Nanobody substitutions against a Thermoprotei manganese transport regulator

This site poses a problem of mixed chemistry. Its surface is largely helical, with aromatic and aliphatic side chains lying among amides and the long, positively charged side chains of arginine and lysine. A binder has to cover the nonpolar parts without leaving the polar groups buried and unpartnered.

The target is a manganese transport regulator from Thermoprotei, possibly one domain of it: MVRKRCEEYLEAIYGMIVSGENPGIRKLARVLGVKPSSVVEYLRKMCEQGYIIYEQGGKINLTARGFRIAQEICRRHKLIKDFLIEIGVPEEIAEKDACYIEHGIHEVTLAKLEEFLEKKFLRTK

The starting binder is a nanobody of 113 residues: QVQLQESGGGLVQAGGSLRLSCAASGNTASLKYMGWYRQAPGKEREFVAAILGKEYKVYADSVKGRFTISRDNAKNTVYLQMNSLKPEDTAVYYCASDDLIYWGQGTQVTVSS

The two are predicted to dock like this:
Amino acid sequence: MVRKRCEEYLEAIYGMIVSGENPGIRKLARVLGVKPSSVVEYLRKMCEQGYIIYEQGGKINLTARGFRIAQEICRRHKLIKDFLIEIGVPEEIAEKDACYIEHGIHEVTLAKLEEFLEKKFLRTK
Amino acid sequence: QVQLQESGGGLVQAGGSLRLSCAASGNTASLKYMGWYRQAPGKEREFVAAILGKEYKVYADSVKGRFTISRDNAKNTVYLQMNSLKPEDTAVYYCASDDLIYWGQGTQVTVSS
Repeated sequence: MVRKRCEEYLEAIYGMIVSGENPGIRKLARVLGVKPSSVVEYLRKMCEQGYIIYEQGGKINLTARGFRIAQEICRRHKLIKDFLIEIGVPEEIAEKDACYIEHGIHEVTLAKLEEFLEKKFLRTK
Repeated sequence: QVQLQESGGGLVQAGGSLRLSCAASGNTASLKYMGWYRQAPGKEREFVAAILGKEYKVYADSVKGRFTISRDNAKNTVYLQMNSLKPEDTAVYYCASDDLIYWGQGTQVTVSS
């Protein structure tokens, strides 16, 4: 649970950065459905643990460690979503289900999903 | 669907420099991540550097201060300037995009002592 929450923060921070936005406390609070004061407290903890660099004034940056975790979660999301779309799930539902599944799926299952997608791509020529 | 092609690898003496290039083609309109990984013989592939969004850069601790990632958006090309090269930088260097979904074929970098 603490690990899942940290992943949710890192994923949100990463998503804002790749979209060209600056991560901010109010925006994170809105996206994560928590109070701004809770965001501040959690970011300080994440900074102590080496996942982010968090400066007074609200500037938030990823460390290399935080970046790699965020990137892995986003890879899981995309892989799961692509699989669900391939088996016929509408994109909007595939997006929502990928968000639920990405935090609870085992690596062996992800590897098999990736294998399936690669085999499907080759068979479609 | 995106195709990635690396270039610029080769043999260089320790202390030397190389500049790697990764050209992206295909459906590149929304590329938001491009990065470099490397794999030495008998080792796992490891993160080197990445550029996210417009100009947000991340480096592995082992290459900070020696390597610089940059992007030319007009050419859909990402560069890795590698300075002060060491024998331990010897590896196949891979370009990756879209959260590690697309990969290039790799380019060999060999640093001799």

Residues are numbered sequentially along each chain, not by an antibody scheme. All structures here are models, and every effect on binding is predicted from them rather than measured.

At the start, the binder's CDR1 meets target Val18, Phe67 and Gln71. CDR2 covers target Tyr14, Ile17, Asn61, Leu62 and Phe67, while CDR3 reaches Tyr14 and Gln71. The framework also takes part, through binder Tyr37 and Phe47. Each design is compared with the reference, meaning the best design so far, and all substitutions are in the binder.

Design 1. Val58→Ile in CDR2 is paired with Ile101→Phe in CDR3. The valine rests against target Phe67, and the isoleucine only grazes target Arg75 and Lys78. The pair outperforms the starting design in silico and becomes the reference. Ile58 now reaches target Leu62 and Ala64 as well as Phe67, and Phe101 lies against target Arg75, Lys78 and Leu79. Both larger side chains probably cover more nonpolar surface, including the hydrocarbon stems of arginine and lysine, but their shares of the gain cannot be separated.

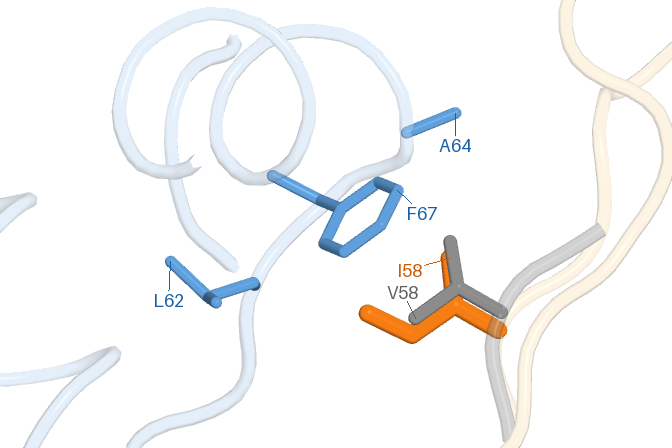
Val58→Ile beside target Leu62, Ala64 and Phe67, with the old side chain gray, the new one orange and target residues blue, as in all the close-ups. In every panel, a dashed line is a polar contact in that particular model; the text follows the consensus of the predictions, so the two can differ.

Design 2. The substitutions are Leu52→Ala, Tyr59→Leu and Phe101→Ile. Leu52 sits among target Tyr14, Ile17, Val18 and Phe67, Tyr59 brushes target Ala64, and Phe101 covers target Arg75, Lys78 and Leu79. In silico, this design underperforms by a wide margin. Ala52 keeps only a faint contact with Val18, Leu59 has no consistent partner, and Ile101 retains just Lys78. Binder Tyr56 gains contact with target Phe67 but loses its hydrogen bond to Asn61, and binder Lys54 meets target Gly20. Stripping cover from two hydrophobic patches at once is a likely cause.

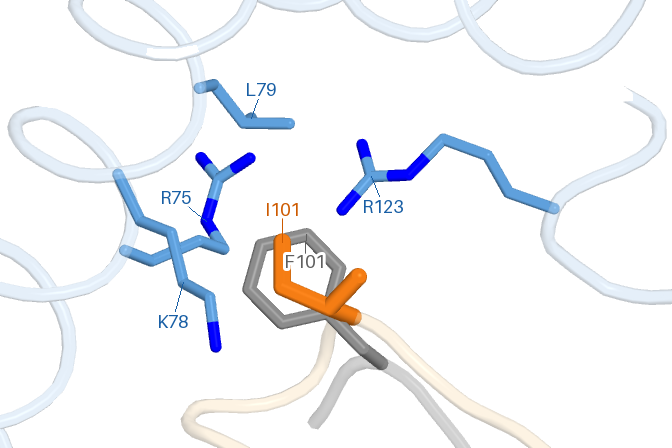
Phe101→Ile with target Arg75, Lys78, Leu79 and Arg123.

Design 3. Tyr56→Val replaces a CDR2 residue that leans on target Ile17 and Asn61 and hydrogen-bonds to Asn61 and the Leu62 backbone. The computed result is about level with the reference, which stays. Val56 keeps only the Ile17 contact. Binder Lys54 picks up target Gly20, while binder Lys32 leaves target Val18. The tyrosine's hydrogen bonds seem to add little net benefit, perhaps because water can satisfy the same groups.

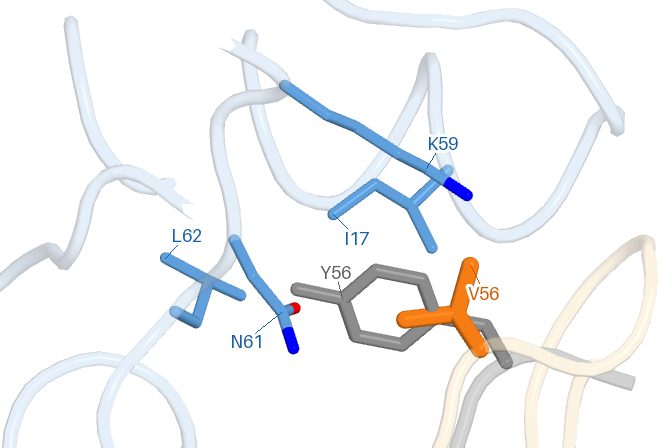
Tyr56→Val with target Ile17, Lys59, Asn61 and Leu62.

Design 4. Ala50→Arg, Gly53→Leu and Tyr59→Phe all fall in CDR2. Ala50 touches target Phe67, Gly53 lies at the fringe of target Ile17 and Val18, and Tyr59 skims target Ala64. The combination underperforms severely in silico. The model cannot place this binder reliably, so there are no new contacts to read. Crowding is plausible where two very small residues become large, especially with a charge introduced beside Phe67.

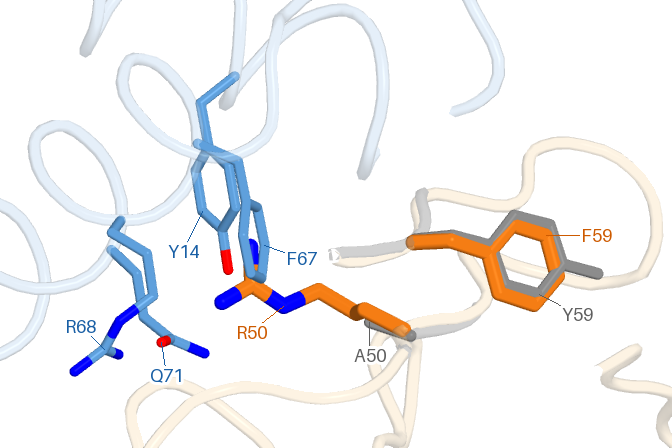
Ala50→Arg and Tyr59→Phe, laid onto the reference pose, with target Tyr14, Phe67, Arg68 and Gln71.

Design 5. Tyr56→Gly removes the side chain that meets target Ile17, Asn61 and Leu62, and Leu100→Asn changes a CDR3 residue resting on target Gln71. The prediction hardly moves, and the reference is kept. Gly56 has no lasting contact, but the backbone of binder Lys57 hydrogen-bonds to target Asn61. Asn100 hydrogen-bonds to target Gln71, while binder Tyr33 and Tyr37 lose their bonds to it and binder Phe47 parts from target Arg68. The new polar contacts may roughly offset the losses.

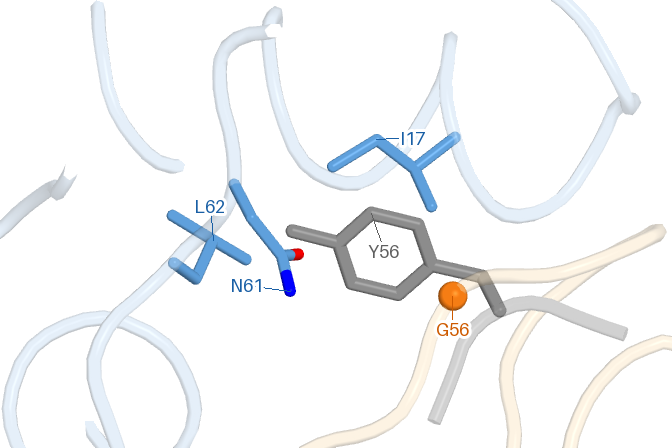
Tyr56→Gly with target Ile17, Asn61 and Leu62.

Design 6. Leu52→Trp alone enlarges the residue nestled among target Tyr14, Ile17, Val18 and Phe67. It heavily underperforms the reference in silico, and no dependable binding arrangement emerges. This isolated substitution suggests that the space accommodates leucine but not a rigid double ring. Together with design 2, it points to a preference for a mid-sized hydrophobic side chain.

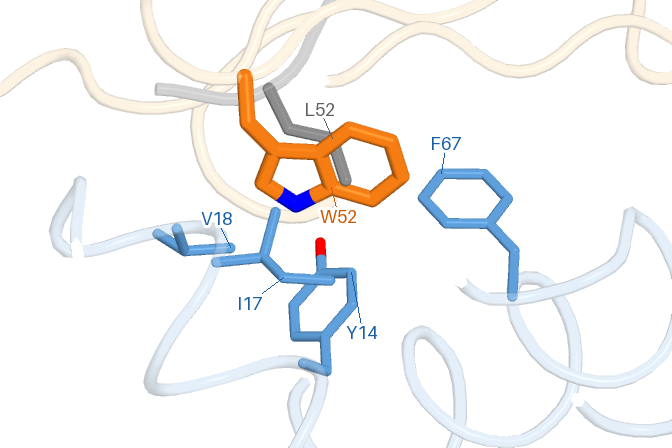
Leu52→Trp with target Tyr14, Ile17, Val18 and Phe67.

Design 7. Tyr56→Met comes with Leu100→Ser, changing the contacts to target Ile17, Asn61 and Leu62 on one side and Gln71 on the other. This design underperforms in silico. Met56 still touches Ile17 and Asn61 but lacks the hydrogen bonds, Ser100 scarcely reaches Gln71, and binder Phe101 loses target Leu79. Since position 56 tolerates valine, a loosened CDR3 is the likelier explanation, although serine is not tested alone.

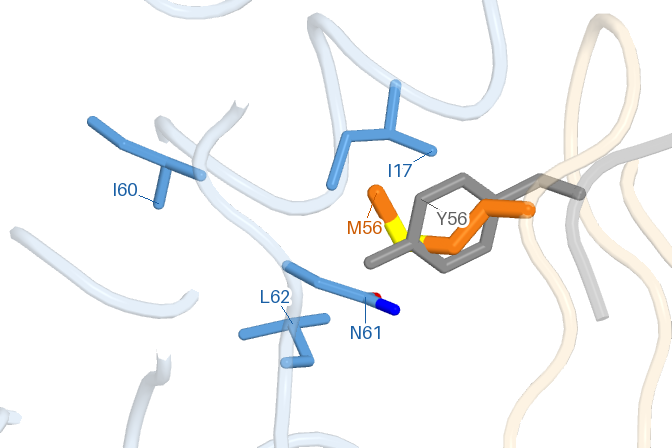
Tyr56→Met with target Ile17, Ile60, Asn61 and Leu62.

Design 8. Tyr33→Glu changes a CDR1 residue that lies against target Phe67 and Gln71 and hydrogen-bonds to the latter. The substitution outperforms the reference in silico and is carried forward. Glu33 keeps the bond to Gln71 without the ring's packing, and binder Gln1 gains a contact with target Phe121. A flexible carboxylate may be a better partner for the glutamine amide, and its charge may suit this basic helix. The contacts alone do not account for the gain.

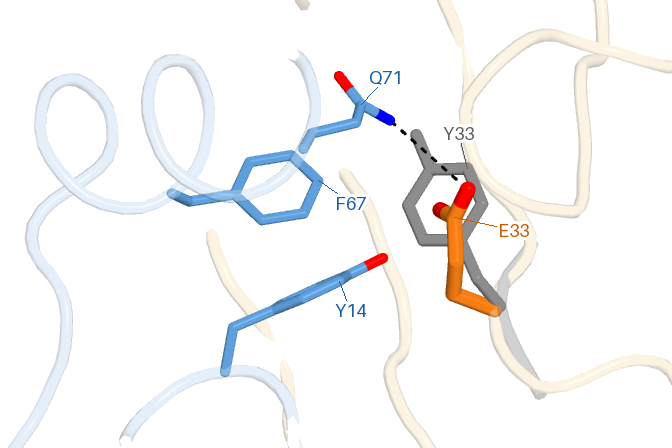
Tyr33→Glu with target Tyr14, Phe67 and Gln71.

Design 9. Asp99→Phe and Phe101→Leu are both in CDR3. Asp99 hydrogen-bonds to target Tyr14 and touches Cys74 and Arg75, while Phe101 spans target Arg75, Lys78 and Leu79. The design roughly matches the reference in silico and is not adopted. Phe99 contacts the same residues as the aspartate, and Leu101 keeps Lys78 and Leu79. Binder Glu33 takes over the hydrogen bond to Tyr14 and settles against target Gln71. Extra nonpolar cover at 99 may balance reduced cover at 101.

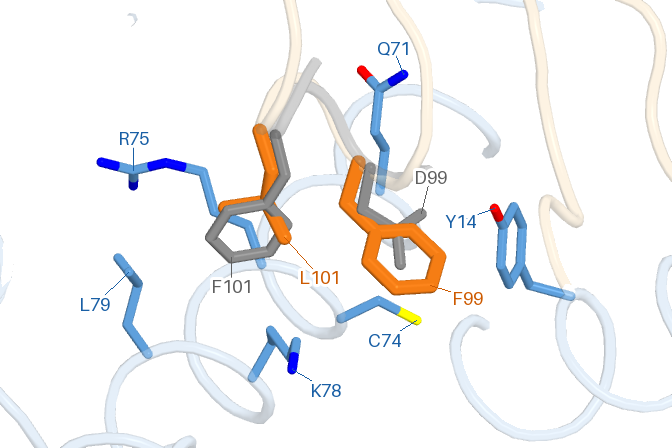
Asp99→Phe and Phe101→Leu with target Tyr14, Gln71, Cys74, Arg75, Lys78 and Leu79.

Design 10. Glu55→Asp, Asp99→Leu and Tyr102→Asp are made together. Of the old residues, only Asp99 consistently meets the target, at Tyr14, Cys74 and Arg75. The set outperforms in silico, and all three substitutions enter the reference. Leu99 lies against target Tyr14, Gln71, Cys74 and Arg75, and the backbones of binder Leu99 and Leu100 both hydrogen-bond to Arg75. Binder Glu33 again bonds to target Tyr14. A better-seated CDR3 probably helps. Asp55 and Asp102 stay clear of the target, but effects through charge or loop shape cannot be excluded.

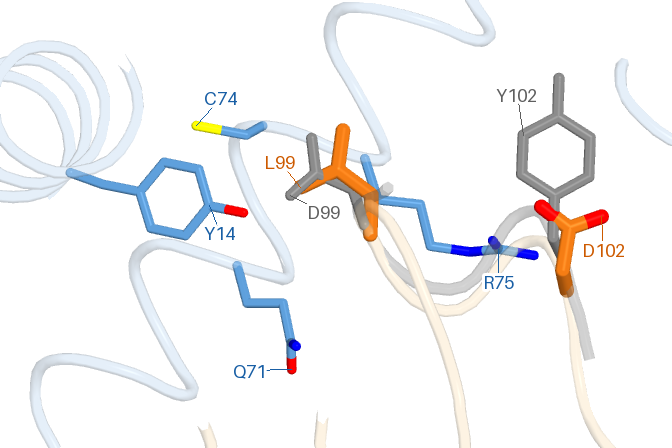
Asp99→Leu and Tyr102→Asp with target Tyr14, Gln71, Cys74 and Arg75.

Design 11. Tyr56→Trp is combined with Leu100→Trp. Tyr56 engages target Ile17, Asn61 and Leu62, and Leu100 touches target Gln71 while its backbone bonds to Arg75. The double tryptophan underperforms the reference in silico. Trp56 retains only Ile17. Trp100 spreads across target Gln71, Glu72 and Arg75 but loses the backbone bond. Its bulk may shift CDR3 out of position, though either substitution could contribute.

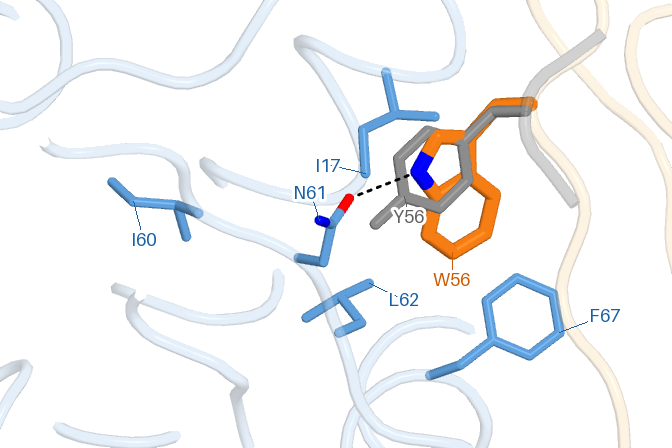
Tyr56→Trp with target Ile17, Ile60, Asn61, Leu62 and Phe67.

Design 12. Lys54→Arg alters a CDR2 residue that touches target Gly20. The computed outcome is essentially unchanged, so lysine stays. Arg54 makes only glancing contact with target Ile17 and Gly20. At this edge of the site, one long basic side chain appears to serve as well as the other.

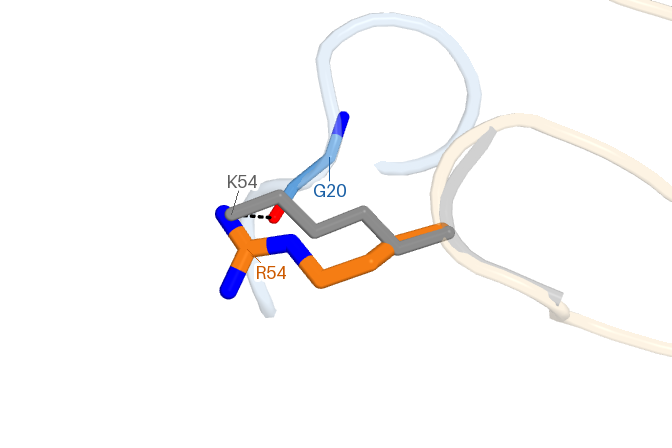
Lys54→Arg with target Gly20.

Design 13. Leu99→Tyr changes the residue lying against target Tyr14, Gln71, Cys74 and Arg75. It ties approximately with the reference in silico, and leucine is retained. Tyr99 gives up Gln71 but keeps the other contacts, including the backbone bond to Arg75. Binder Glu33 moves against Gln71, and binder Leu52 loses target Val18. Position 99 seems to have room for either an aliphatic or an aromatic group.

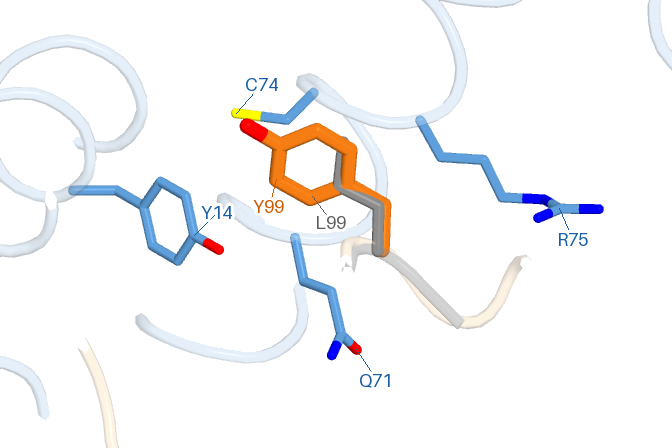
Leu99→Tyr with target Tyr14, Gln71, Cys74 and Arg75.

Design 14. Lys32→Arg, at the contact with target Val18, accompanies Tyr56→Asp, beside target Ile17, Asn61 and Leu62. This design falls far below the reference in silico, and its placement on the target is uncertain. Valine and glycine are tolerated at 56, so losing the ring is an unlikely explanation. A carboxylate next to Ile17 could be costly, as could the broader arginine at 32.

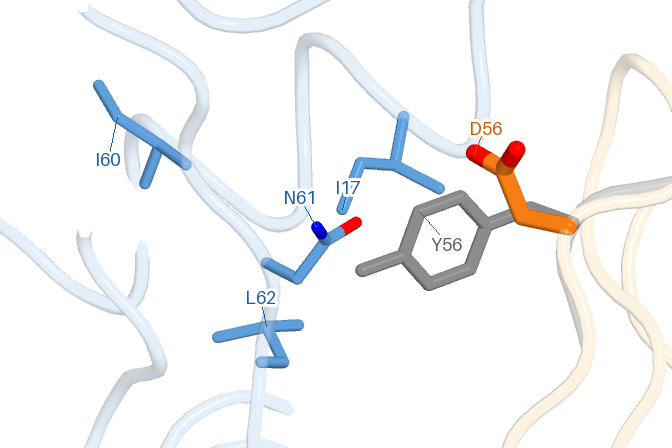
Tyr56→Asp, laid onto the reference pose, with target Ile17, Ile60, Asn61 and Leu62.

Design 15. The substitutions are Ala50→Lys, Leu52→Tyr and Tyr56→Phe. Ala50 meets target Phe67, Leu52 meets Ile17, Val18 and Phe67, and Tyr56 meets Ile17, Asn61 and Leu62. The result in silico is a steep underperformance, with no trustworthy model of the complex. As in designs 4 and 6, a long cation at 50 or a large ring at 52 may overfill the space around Phe67.

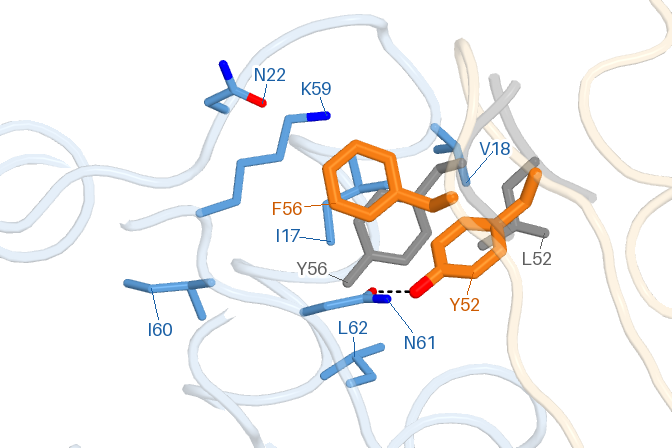
Tyr56→Phe and Leu52→Tyr with target Ile17, Val18, Asn22, Lys59, Ile60, Asn61 and Leu62.

Design 16. Glu33→Leu is paired with Leu100→Asn. Glu33 hydrogen-bonds to target Tyr14 and Gln71 and touches Phe67, while Leu100 rests on target Gln71 with its backbone bonded to Arg75. The pair greatly underperforms in silico. Leu33 touches Tyr14 and Phe67 but makes neither hydrogen bond, and Asn100 drifts from the target. Binder Leu99 loses target Tyr14 and Gln71, and binder Lys32 loses target Val18. Asn100 is tolerated in design 5, which casts suspicion on the loss of glutamate, although the surrounding sequence differs.

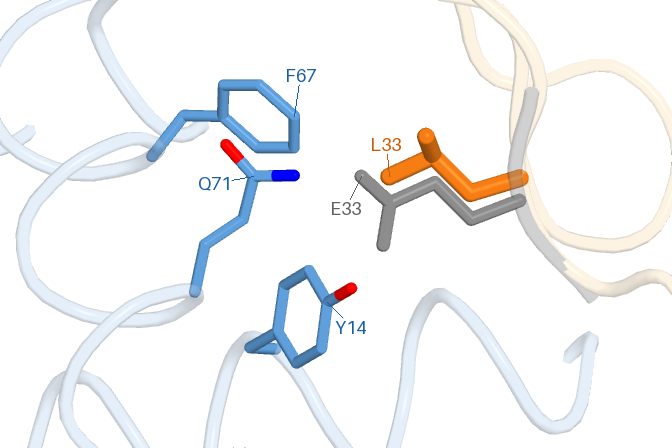
Glu33→Leu with target Tyr14, Phe67 and Gln71.

The best design overall is design 10, which carries Tyr33→Glu, Glu55→Asp, Val58→Ile, Asp99→Leu, Ile101→Phe and Tyr102→Asp. It far outperforms the starting nanobody in silico, and its interface is modelled with confidence.

Its sequence is: QVQLQESGGGLVQAGGSLRLSCAASGNTASLKEMGWYRQAPGKEREFVAAILGKDYKIYADSVKGRFTISRDNAKNTVYLQMNSLKPEDTAVYYCASDLLFDWGQGTQVTVSS

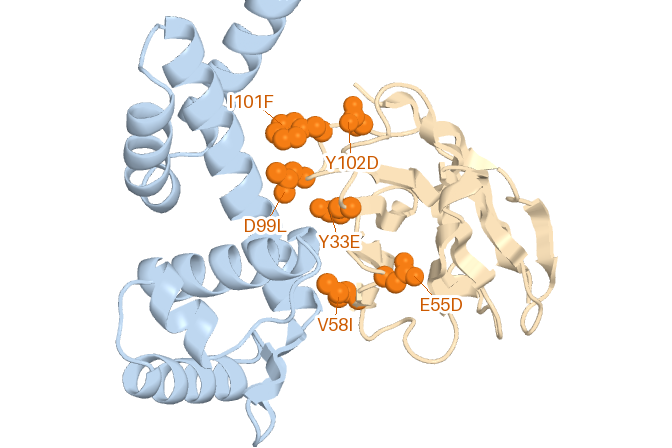
The final complex, with the target pale blue, the binder pale orange and side chains that differ from the start shown as orange spheres.

For this target, the predictions favor close nonpolar cover around Phe67, supplied by binder Phe47, a small residue at 50, leucine at 52 and isoleucine at 58. Next to this, they favor glutamate at binder position 33, which hydrogen-bonds to target Tyr14 and Gln71, with binder Tyr37 also bonding to Gln71. In CDR3, the preferred arrangement has leucine or tyrosine at 99, leucine at 100 and phenylalanine at 101. These cover the target helix from Gln71 to Leu79 and present their loop's backbone to Arg75. Binder positions 54 and 56 are more forgiving, accepting arginine and valine respectively.

The clearest thing to avoid is tryptophan at binder position 52. On the weaker evidence of combined substitutions, the predictions also disfavor alanine or tyrosine at 52, long basic residues at 50, leucine at 33, aspartate at 56, and serine or tryptophan at 100.